# Mutating a nanobody against a peroxiredoxin

The target is a peroxiredoxin from Microbacteriaceae.

Target sequence: MQARTTPIAPGDTVPRFELTRPDDAPVELRELLDADRTLLYFMRTPTCPVCHAHLRQMERTEVEDVALAERLVVIVPGDAQDTANVAARHPLLSGRIVGSLDAHAAVGLFVRAGLQQSGSFVVDQSGTVLTARTATVPVNAYREAEAIGCLTAAGRGNIPTQ

Starting nanobody, numbered sequentially along the chain: QVQLVESGGGLVQPGGSLRLSCAASRSLSDFINVGWYRQAPGKERESVASHPSVGKIYYADSVKGRFTISRDNAKNTVYLQMNSLKPEDTAVYYCTTYDKTRYRPSWGQGTQVTVSS

Folding the sequences together gives this model.
């Protein structure tokens, strides 16, 4: 555990942690932050039924005529095999699904009473947290309207003139 | 960019078999995952079968034991063997791929499978 005592919050920077692709290749989070804003979804477990329902919802979602999957990173708390198994169930998200054994703890998603916490974070390209949603009960880990609202705000109210 | 061409759909009686094919314009080794989705009228799309480059093949519970996904790397082709077909398997079947370098899925245009007496 990375000794964090509270979840990351808006204004924090997402810490570094090890991520692996479904094929066990290493990847650094910033390599996946190619959109202006990115939704980070931390699953409770690789097999959690509610988490998989969220992933199916995300597969179907478009934001401003672009698939949400293009601005999504799913973090599986597990090894490469766990990660590959999640990716196999969600082929349309395969390149956005990564695994880690330490990322949950690093962002302050703890095991409480035997239950792994989960959550959703919207971050900018530098990894600065814009919104944070943490949950002990996985149904509360993701709210679509909240996520979409934050993902679209950068393109709406702050376009400067040159 | 990848082009996916599906074939093998059609009308079949309950208990029958069909083999769907999906020819890709690029090597299958370029993809993290290849698979099949289906969509029946009035229902959401669902993943049917998925063949990752590494890891376990996935089947939806509704098709386990009846459907088999496979690939022929020499022909850049993905197959779905569908046996013991039921009326509830009636749907448009879509081939899907996920590119390792573009981080985007691609879809075929779909092939209709109709299971009816």
């Amino acid at each position: 555990m990375q000794a964090r005592t509270t979840p990351i919050a808006p204004g924090d920077t997402v810490p570094r942690f090890e991520l692996t692709r479904p094929d066990d290749a290493p990847v650094e989070l910033r390599e996946l932050l190619d959109a202006d804003r990115t939704l980070l979804y931390f699953m409770r477990t690789p097999t959690c039924p509610v988490c998989h329902a969220h992933l199916r919802q995300m597969e179907r979602t478009e934001v401003e005529d672009v698939a949400l999957a293009e601005r999504l990173v799913v973090i599986v708390p597990g090894d490469a095999q766990d990660t590959a198994n999640v990716a196999a169930r969600h082929p349309l998200l395969s390149g956005r699904i990564v695994g880690s054994l330490d990322a949950h703890a690093a962002v302050g998603l703890f095991v409480r009473a035997g239950l792994q916490q989960s959550g959703s974070f919207v971050v900018d390209q530098s990894g600065t947290v814009l919104t944070a949603r943490t949950a002990t009960v996985p149904v509360n880990a993701y709210r679509e309207a909240e996520a979409i609202g934050c993902l679209t705000a950068a393109g709406r109210g702050n376009i400067p003139t040159q | 960019q990848v082009q996916l061409v599906e074939s093998g759909g059609g009308l079949v009686q309950p208990g029958g078999s069909l083999r769907l094919s999906c020819a890709a314009s690029r090597s299958l080794s370029d993809f993290i995952n290849v698979g099949w989705y289906r969509q029946a009228p009035g229902k959401e799309r669902e993943s049917v079968a998925s063949h990752p480059s590494v890891g376990k093949i996935y089947y939806a519970d509704s098709v386990k034991g009846r459907f088999t996904i496979s690939r022929d790397n020499a022909k850049n082709t993905v197959y779905l063997q569908m046996n013991s077909l039921k009326p509830e398997d009636t749907a448009v079947y879509y081939c899907t791929t996920y590119d390792k370098t573009r981080y985007r899925p691609s879809w075929g245009q779909g092939t209709q499978v109709t299971v009816s007496s």

All structures and binding outcomes here come from computed models of the complex, not from measurement.

## Design 1: Positions 32, 54, 56 and 98

The binder changes isoleucine 32 to asparagine, valine 54 to tyrosine, lysine 56 to glutamine and tyrosine 98 to histidine. Its Val54 rests on target Asp23 and its Tyr98 on Leu92, Ser94 and Gly95, while Ile32 and Lys56 only graze the target. Under these mutations, predicted binding is far worse. No reliable complex emerges, and the loss cannot be assigned to any one change.

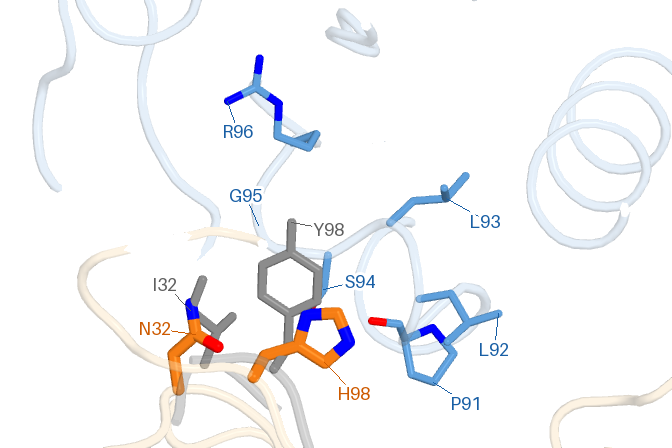
Tyrosine 98 to histidine and isoleucine 32 to asparagine near target Pro91 to Arg96, with old side chains gray, new ones orange and target residues blue. The close-ups each come from a single predicted structure, whose polar contacts are dashed; a bond that most other predictions lack is treated as absent in the text.

## Design 2: Position 55

In CDR2, the binder's second antigen-binding loop, glycine 55 changes to leucine. The glycine brushes target Gln81 and Ala84. In the presence of leucine, predicted binding appears greatly diminished. The binder finds no dependable placement, perhaps because the loop lacks room for a side chain here.

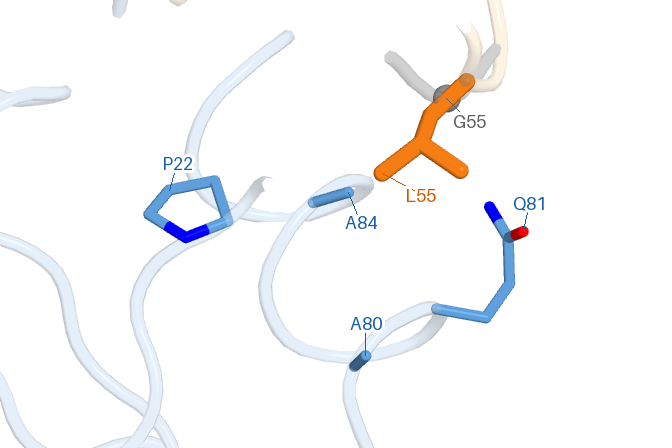
Glycine 55 to leucine, with target Ala80, Gln81 and Ala84.

## Design 3: Positions 50, 58, 98 and 103

The mutations are serine 50 to asparagine, tyrosine 58 to aspartate, tyrosine 98 to aspartate and tyrosine 103 to phenylalanine. Binder Ser50 hydrogen-bonds to the backbone of target Ala88, Tyr58 lies against Ala88 and Arg89, Tyr98 covers the Leu92 region, and Tyr103 hydrogen-bonds to Arg21. In modelled binding, this variant is severely impaired. The docking is uncertain. Replacing packed rings with charges may be costly, but no mutation is isolated.

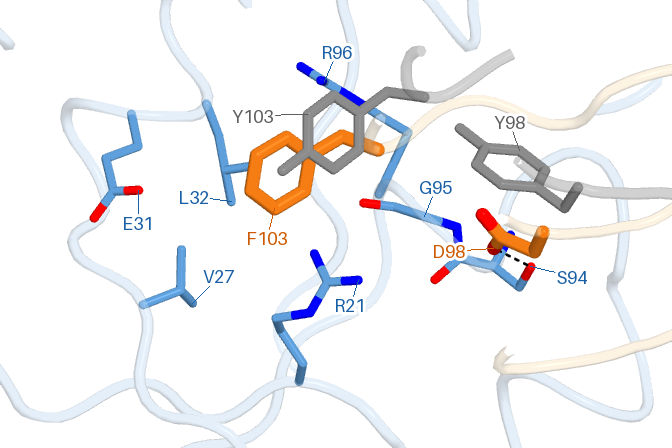
Tyrosine 98 to aspartate and tyrosine 103 to phenylalanine, with target Arg21, Ser94, Gly95 and Arg96.

## Design 4: Position 50

The binder's CDR2 changes serine 50 to glycine, removing the side chain that touches and hydrogen-bonds to target Ala88. Relative to the best design so far, still the starting one, this makes a roughly equivalent binder in the prediction. Gly50 hardly reaches Ala88 and Pro91, but binder Arg45 and Ser47 gain hydrogen bonds to the backbone of target Glu59 and Arg89, respectively, which may compensate. The mutation is not kept.

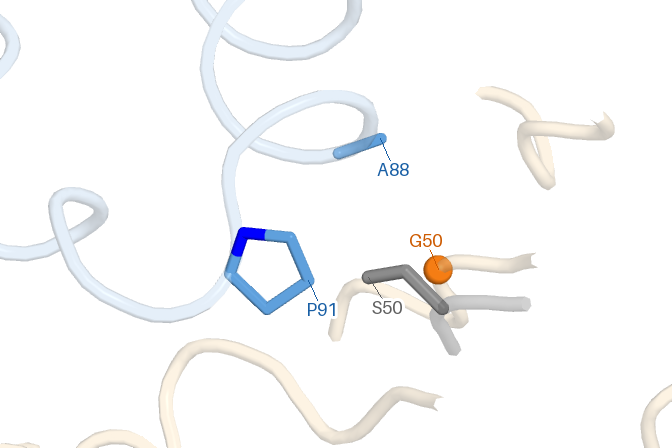
Serine 50 to glycine, with target Ala88 and Pro91.

## Design 5: Position 56

Binder lysine 56, a CDR2 residue in light contact with target Gln81, Asn85 and Ala88, changes to leucine. Under this mutation, predicted binding is worse. No trustworthy complex is available to explain why, though a flexible, charged side chain may suit this partly polar surface better than a branched hydrocarbon.

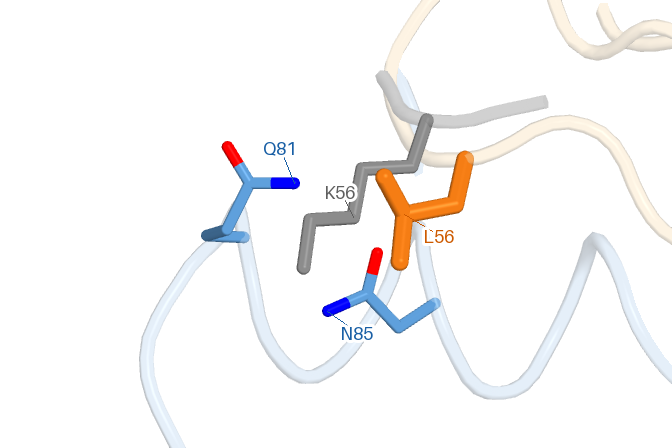
Lysine 56 to leucine, with target Gln81 and Asn85.

## Design 6: Position 55

Binder glycine 55, at the edge of target Gln81 and Ala84, changes to serine. In the presence of serine, computed binding appears sharply diminished. The binder's position is again unresolved. Since a small polar residue fails as leucine does, the loop probably needs either glycine's backbone freedom or its complete lack of a side chain.

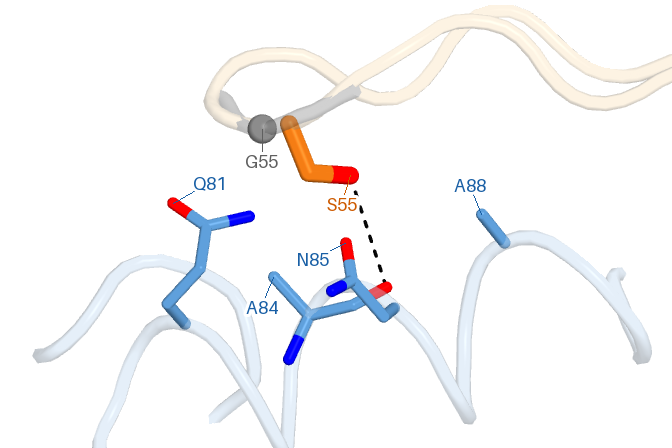
Glycine 55 to serine, with target Gln81, Ala84, Asn85 and Ala88.

## Design 7: Position 52

The mutation is proline 52 to leucine in CDR2, where the proline touches target Ala88. In predicted binding, the leucine variant is improved, and it becomes the best design so far.

Leu52 spreads across target Ala84, Ala87 and Ala88. These alanines form a low, nonpolar face on a helix, which the longer side chain probably covers more fully. Binder Lys56 also gains a hydrogen bond to target Asn85 and Tyr103 reaches Gly95, while Ser50 stops packing against Ala88.

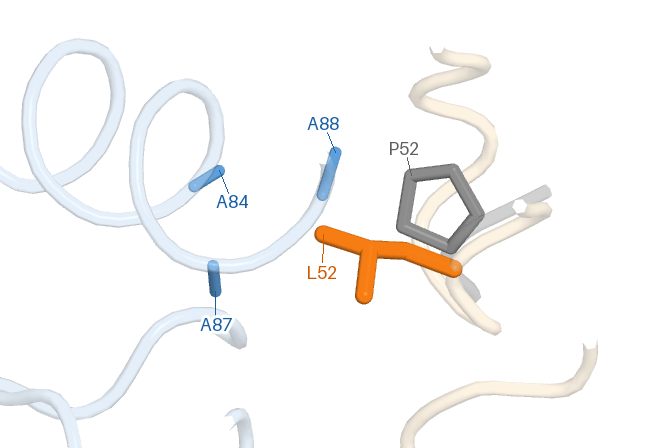
Proline 52 to leucine, with target Ala84, Ala87 and Ala88.

## Design 8: Position 50

With Leu52 in place, serine 50 changes to alanine. The serine now touches target Pro91 and still hydrogen-bonds to the Ala88 backbone. Relative to the best design so far, alanine makes the nanobody a poorer predicted binder.

Ala50 only skims these residues, and binder Leu52 loses contact with target Ala87. The missing hydrogen bond is unlikely to be the whole cause, since glycine was tolerated earlier. Alanine may forfeit the bond without allowing the adjustment that glycine permits.

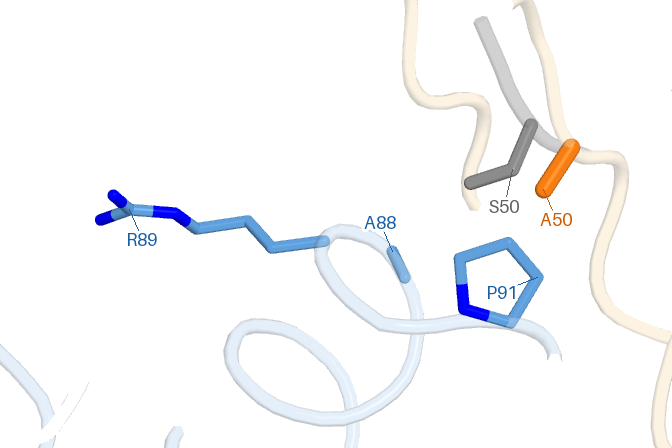
Serine 50 to alanine, with target Ala88, Arg89 and Pro91.

## Design 9: Position 98

In the binder's CDR3, tyrosine 98 changes to phenylalanine. The tyrosine lies against target Leu92, Leu93 and Gly95. Under this mutation, predicted binding is far better, and Phe98 joins Leu52 in the best design so far.

The ring keeps its contacts and adds target Arg96. Shedding the hydroxyl probably lets it settle into this leucine-lined site without burying a polar group. Binder Ile32 now reaches target Asp23, and Tyr103 leaves Gly95 while gaining a hydrogen bond to Glu31. Binder Tyr37 loses its hydrogen bond to Glu59 and its contact with Pro91.

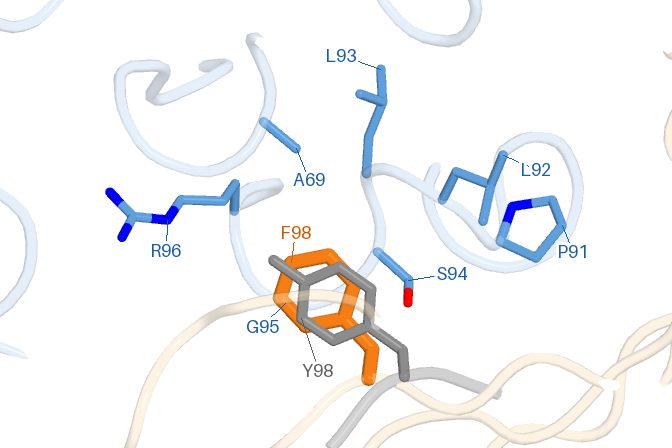
Tyrosine 98 to phenylalanine, with target Ala69 and Pro91 to Arg96.

## Design 10: Positions 50, 96, 102 and 103

The binder changes serine 50 to leucine, threonine 96 to leucine, arginine 102 to tyrosine and tyrosine 103 to tryptophan. Ser50 contacts target Ala88 and Pro91, Thr96 touches Leu92, Arg102 grazes Asp34 and Arg96, and Tyr103 meets Glu31, Leu32 and Arg96. In the presence of these mutations, predicted binding appears greatly diminished. No convincing arrangement forms. The added bulk may crowd the interface, though the individual effects are unknown.

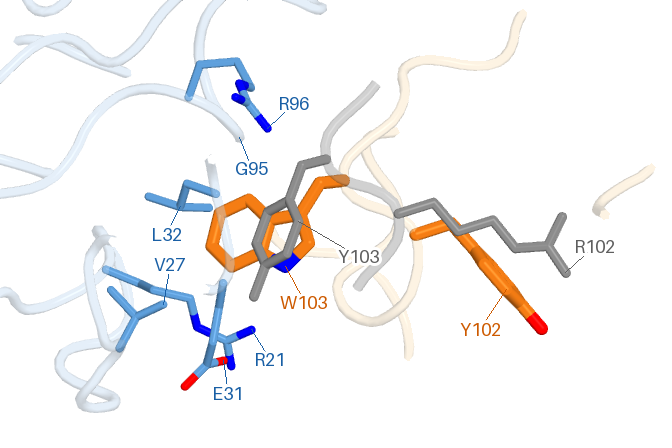
Tyrosine 103 to tryptophan and arginine 102 to tyrosine, with target Glu31, Leu32 and Arg96.

## Design 11: Positions 32, 98, 104 and 105

The mutations are isoleucine 32 to tyrosine, phenylalanine 98 to glycine, arginine 104 to lysine and proline 105 to alanine. Binder Ile32 touches target Pro22, Asp23 and Ser94, Phe98 occupies the Leu92 site, Arg104 forms a salt bridge with Glu70, and Pro105 meets Ala69 and Leu92. In computed binding, this variant is heavily impaired. The complex is poorly defined. Removing the Phe98 ring is a plausible cause, but it is not tested separately.

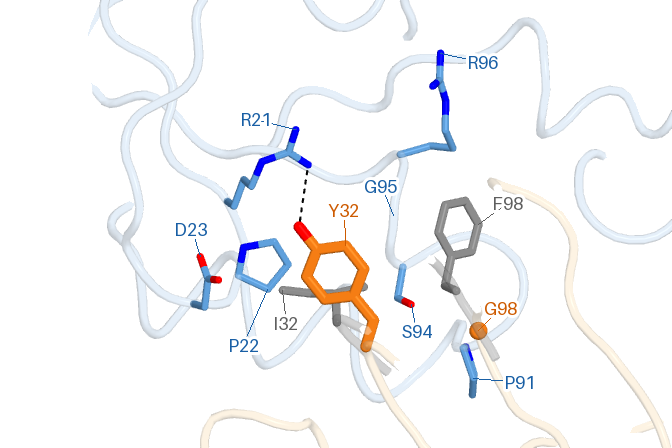
Isoleucine 32 to tyrosine and phenylalanine 98 to glycine, with target Pro22, Asp23, Ser94 and Gly95.

## Design 12: Position 32

Isoleucine 32 to asparagine is now made alone. This CDR1 residue of the binder sits against target Pro22, Asp23 and Ser94. Relative to the best design so far, asparagine makes the nanobody a much poorer predicted binder. No reliable docking remains. The isoleucine may supply nonpolar packing, against the target or within its own loop, that an amide cannot replace.

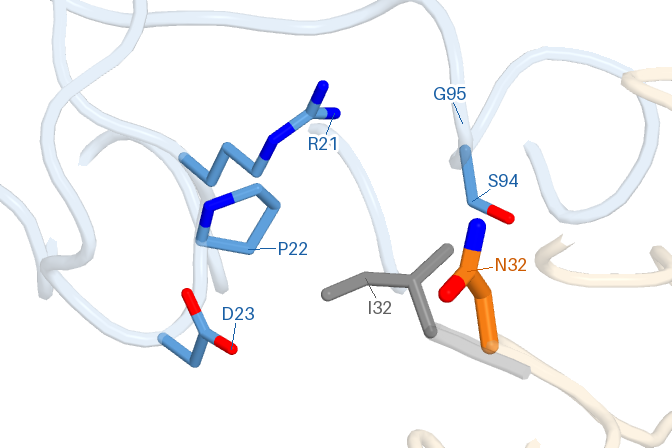
Isoleucine 32 to asparagine, with target Pro22, Asp23 and Ser94.

## Design 13: Positions 33, 50, 103 and 105

The binder changes asparagine 33 to serine, serine 50 to glycine, tyrosine 103 to arginine and proline 105 to alanine. Asn33 touches target Pro91 and hydrogen-bonds to Ser94, while Ser50 bonds to the Ala88 backbone. Tyr103 hydrogen-bonds to Glu31 and packs against Leu32 and Arg96, and Pro105 contacts Ala69 and Leu92. Under these mutations, predicted binding is better, and all are carried into the best design so far.

Ser33 keeps the bond to target Ser94 and adds one to the Pro91 backbone. Arg103 forms a salt bridge with Asp34, bonds to the Glu31 backbone and stays against Leu32, although it lies near the like-charged Arg96. Gly50 makes little contact, and Ala105 retains Leu92. Binder Tyr37 recovers Glu59 and Pro91, whereas Ile32 loses Pro22 and Asp23, and Ser47 loses Pro91. The new polar pairings may explain the gain, but the credit belongs to the set.

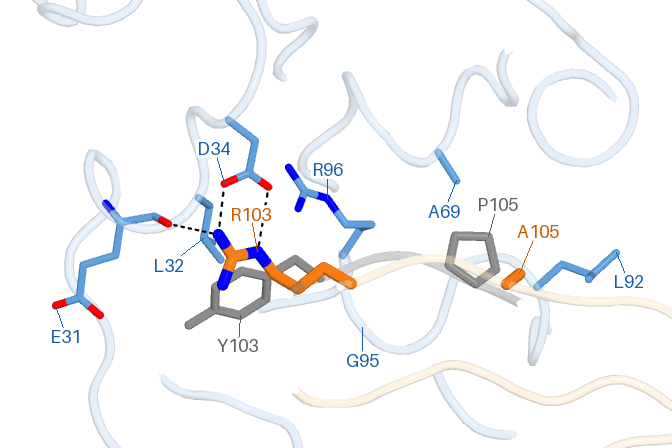
Tyrosine 103 to arginine and proline 105 to alanine, with target Glu31, Leu32, Asp34, Leu92 and Arg96.

## Design 14: Position 52

Binder leucine 52, which covers target Ala84, Ala87 and Ala88, changes to phenylalanine. In the presence of phenylalanine, modelled binding appears greatly diminished. The binder has no dependable placement. The alanine face seems to reward more reach than proline offers, yet may be unable to accommodate a broad, rigid ring.

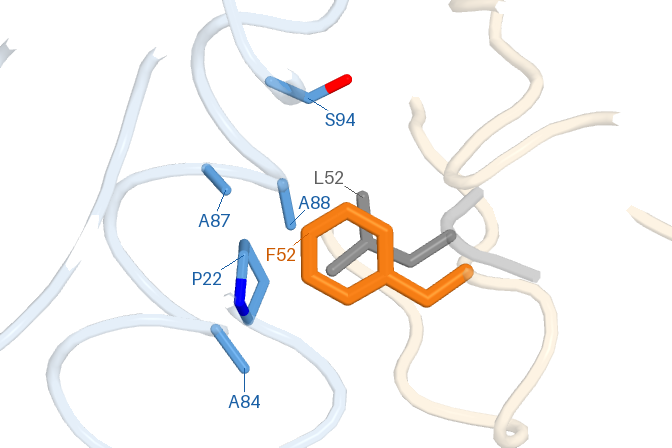
Leucine 52 to phenylalanine, with target Ala84, Ala87 and Ala88.

## Design 15: Positions 32, 98, 103 and 106

The mutations are isoleucine 32 to asparagine, phenylalanine 98 to glutamine, arginine 103 to histidine and serine 106 to isoleucine. Binder Ile32 touches target Ser94, Phe98 lies against Leu92, Leu93, Gly95 and Arg96, Arg103 pairs with Asp34, and Ser106 has no lasting contact. In predicted binding, this variant is severely impaired.

Gln98 hydrogen-bonds to the backbone of target Leu92, Ser94 and Gly95. His103 rests on Gly95 and Arg96 without the salt bridge, Asn32 shifts to Gly95, and Ile106 stays clear of the target. The new hydrogen bonds evidently do not offset the combined losses, and Asn32 was already harmful alone.

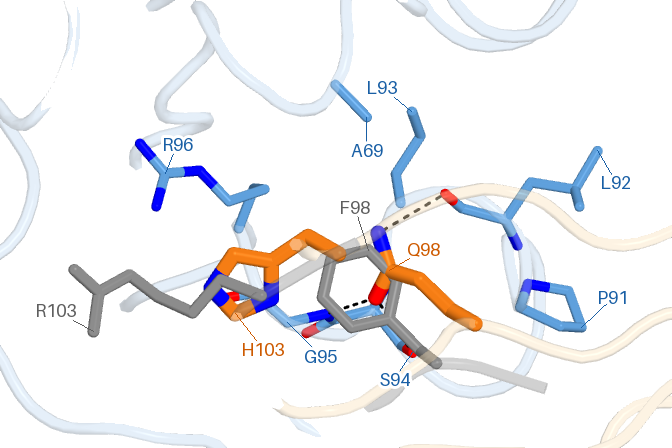
Phenylalanine 98 to glutamine and arginine 103 to histidine, with target Pro91 to Arg96.

## Design 16: Position 104

In CDR3, arginine 104 changes to lysine. The binder's arginine packs against target Glu70 and forms a salt bridge with it. Relative to the best design so far, lysine makes an approximately equivalent predicted binder. Lys104 keeps the contact without the salt bridge, while binder Arg45 gains a hydrogen bond to the Glu59 backbone. The bridge therefore seems dispensable, at least with a positive charge still nearby. Arg104 is retained.

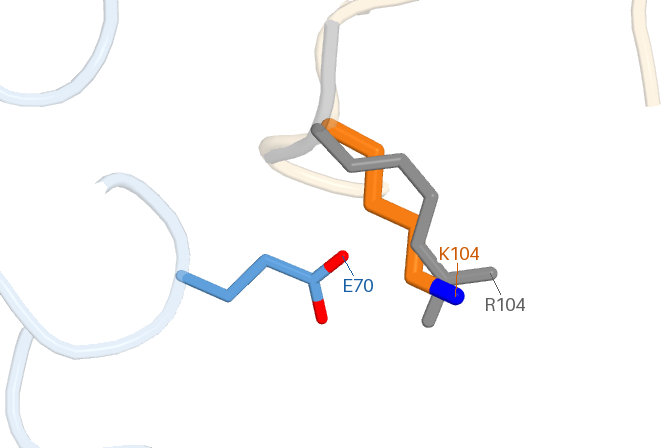
Arginine 104 to lysine, with target Glu70.

## Design 17: Position 98

Binder phenylalanine 98, set against target Leu92, Leu93, Gly95 and Arg96, changes to leucine. Under this mutation, predicted binding is far worse.

Leu98 reaches only target Ser94. Binder Ile32 loses Ser94, Arg103 loses its bond to Glu31, Arg104 stops packing against Glu70, and Arg102 moves close to the like-charged Arg21. Nonpolar character alone is apparently insufficient: the flat phenyl ring probably both fills the site and holds CDR3 in position.

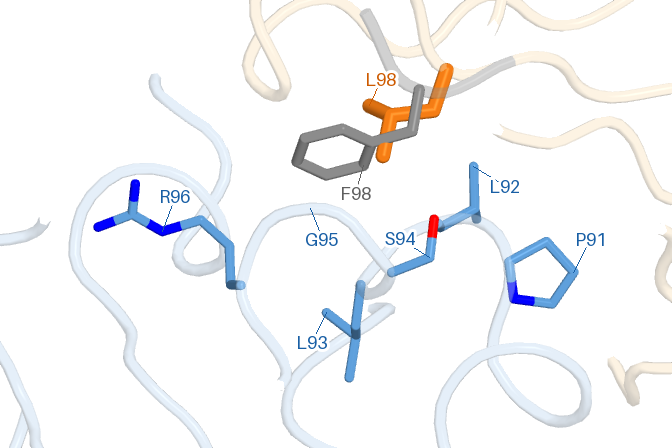
Phenylalanine 98 to leucine, with target Pro91 to Arg96.

## Design 18: Positions 50, 98, 103 and 104

The binder changes glycine 50 to phenylalanine, phenylalanine 98 to histidine, arginine 103 to valine and arginine 104 to lysine. Gly50 skims target Ala88 and Pro91, Phe98 fills the Leu92 site, and the arginines pair with Asp34 and Glu70, respectively. In the presence of these mutations, computed binding appears sharply diminished. No credible complex results. Lys104 was tolerated alone, so suspicion falls on the others, without distinguishing among them.

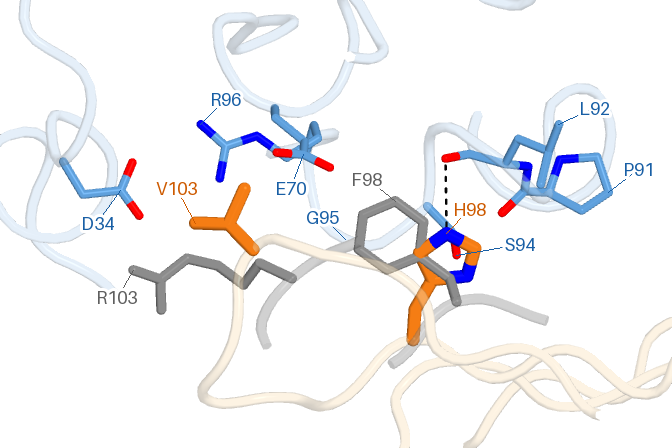
Phenylalanine 98 to histidine and arginine 103 to valine, with target Asp34, Leu92, Gly95 and Arg96.

## The final design

Design 13 is the best overall, with a confidently modelled interface and far better predicted binding than the start. It carries Ser33, Gly50, Leu52, Phe98, Arg103 and Ala105.

Final sequence: QVQLVESGGGLVQPGGSLRLSCAASRSLSDFISVGWYRQAPGKERESVAGHLSVGKIYYADSVKGRFTISRDNAKNTVYLQMNSLKPEDTAVYYCTTFDKTRRRASWGQGTQVTVSS

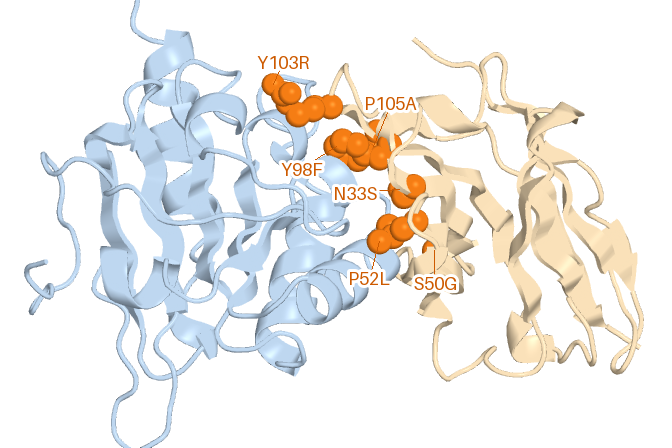
The whole final complex, with the target pale blue, the binder pale orange and side chains that differ from the start as orange spheres.

## What this target wants from a binder

The predictions favor closely fitted nonpolar side chains at two sites. Target Leu92, Leu93, Gly95 and Arg96 are best met by phenylalanine at binder position 98, with Tyr37, Thr96, Ala105 and Trp107 also gathered around Leu92. The helix face of Ala84, Ala87 and Ala88 prefers leucine at position 52.

Polar contacts surround these sites in the favored model. Binder Ser33 bonds to target Pro91 and Ser94, Lys56 to Asn85 and Tyr37 to Glu59, while Glu44 pairs with Arg60 and Arg103 with Asp34. The individual worth of these contacts is less certain. Opposite Glu70, position 104 accepts arginine or lysine.

The predictions also favor keeping Ile32, Gly55 and Lys56, with glycine or serine at position 50. They argue against tyrosine or leucine at 98, phenylalanine at 52, asparagine at 32, alanine at 50, leucine at 56 and even a small side chain at 55.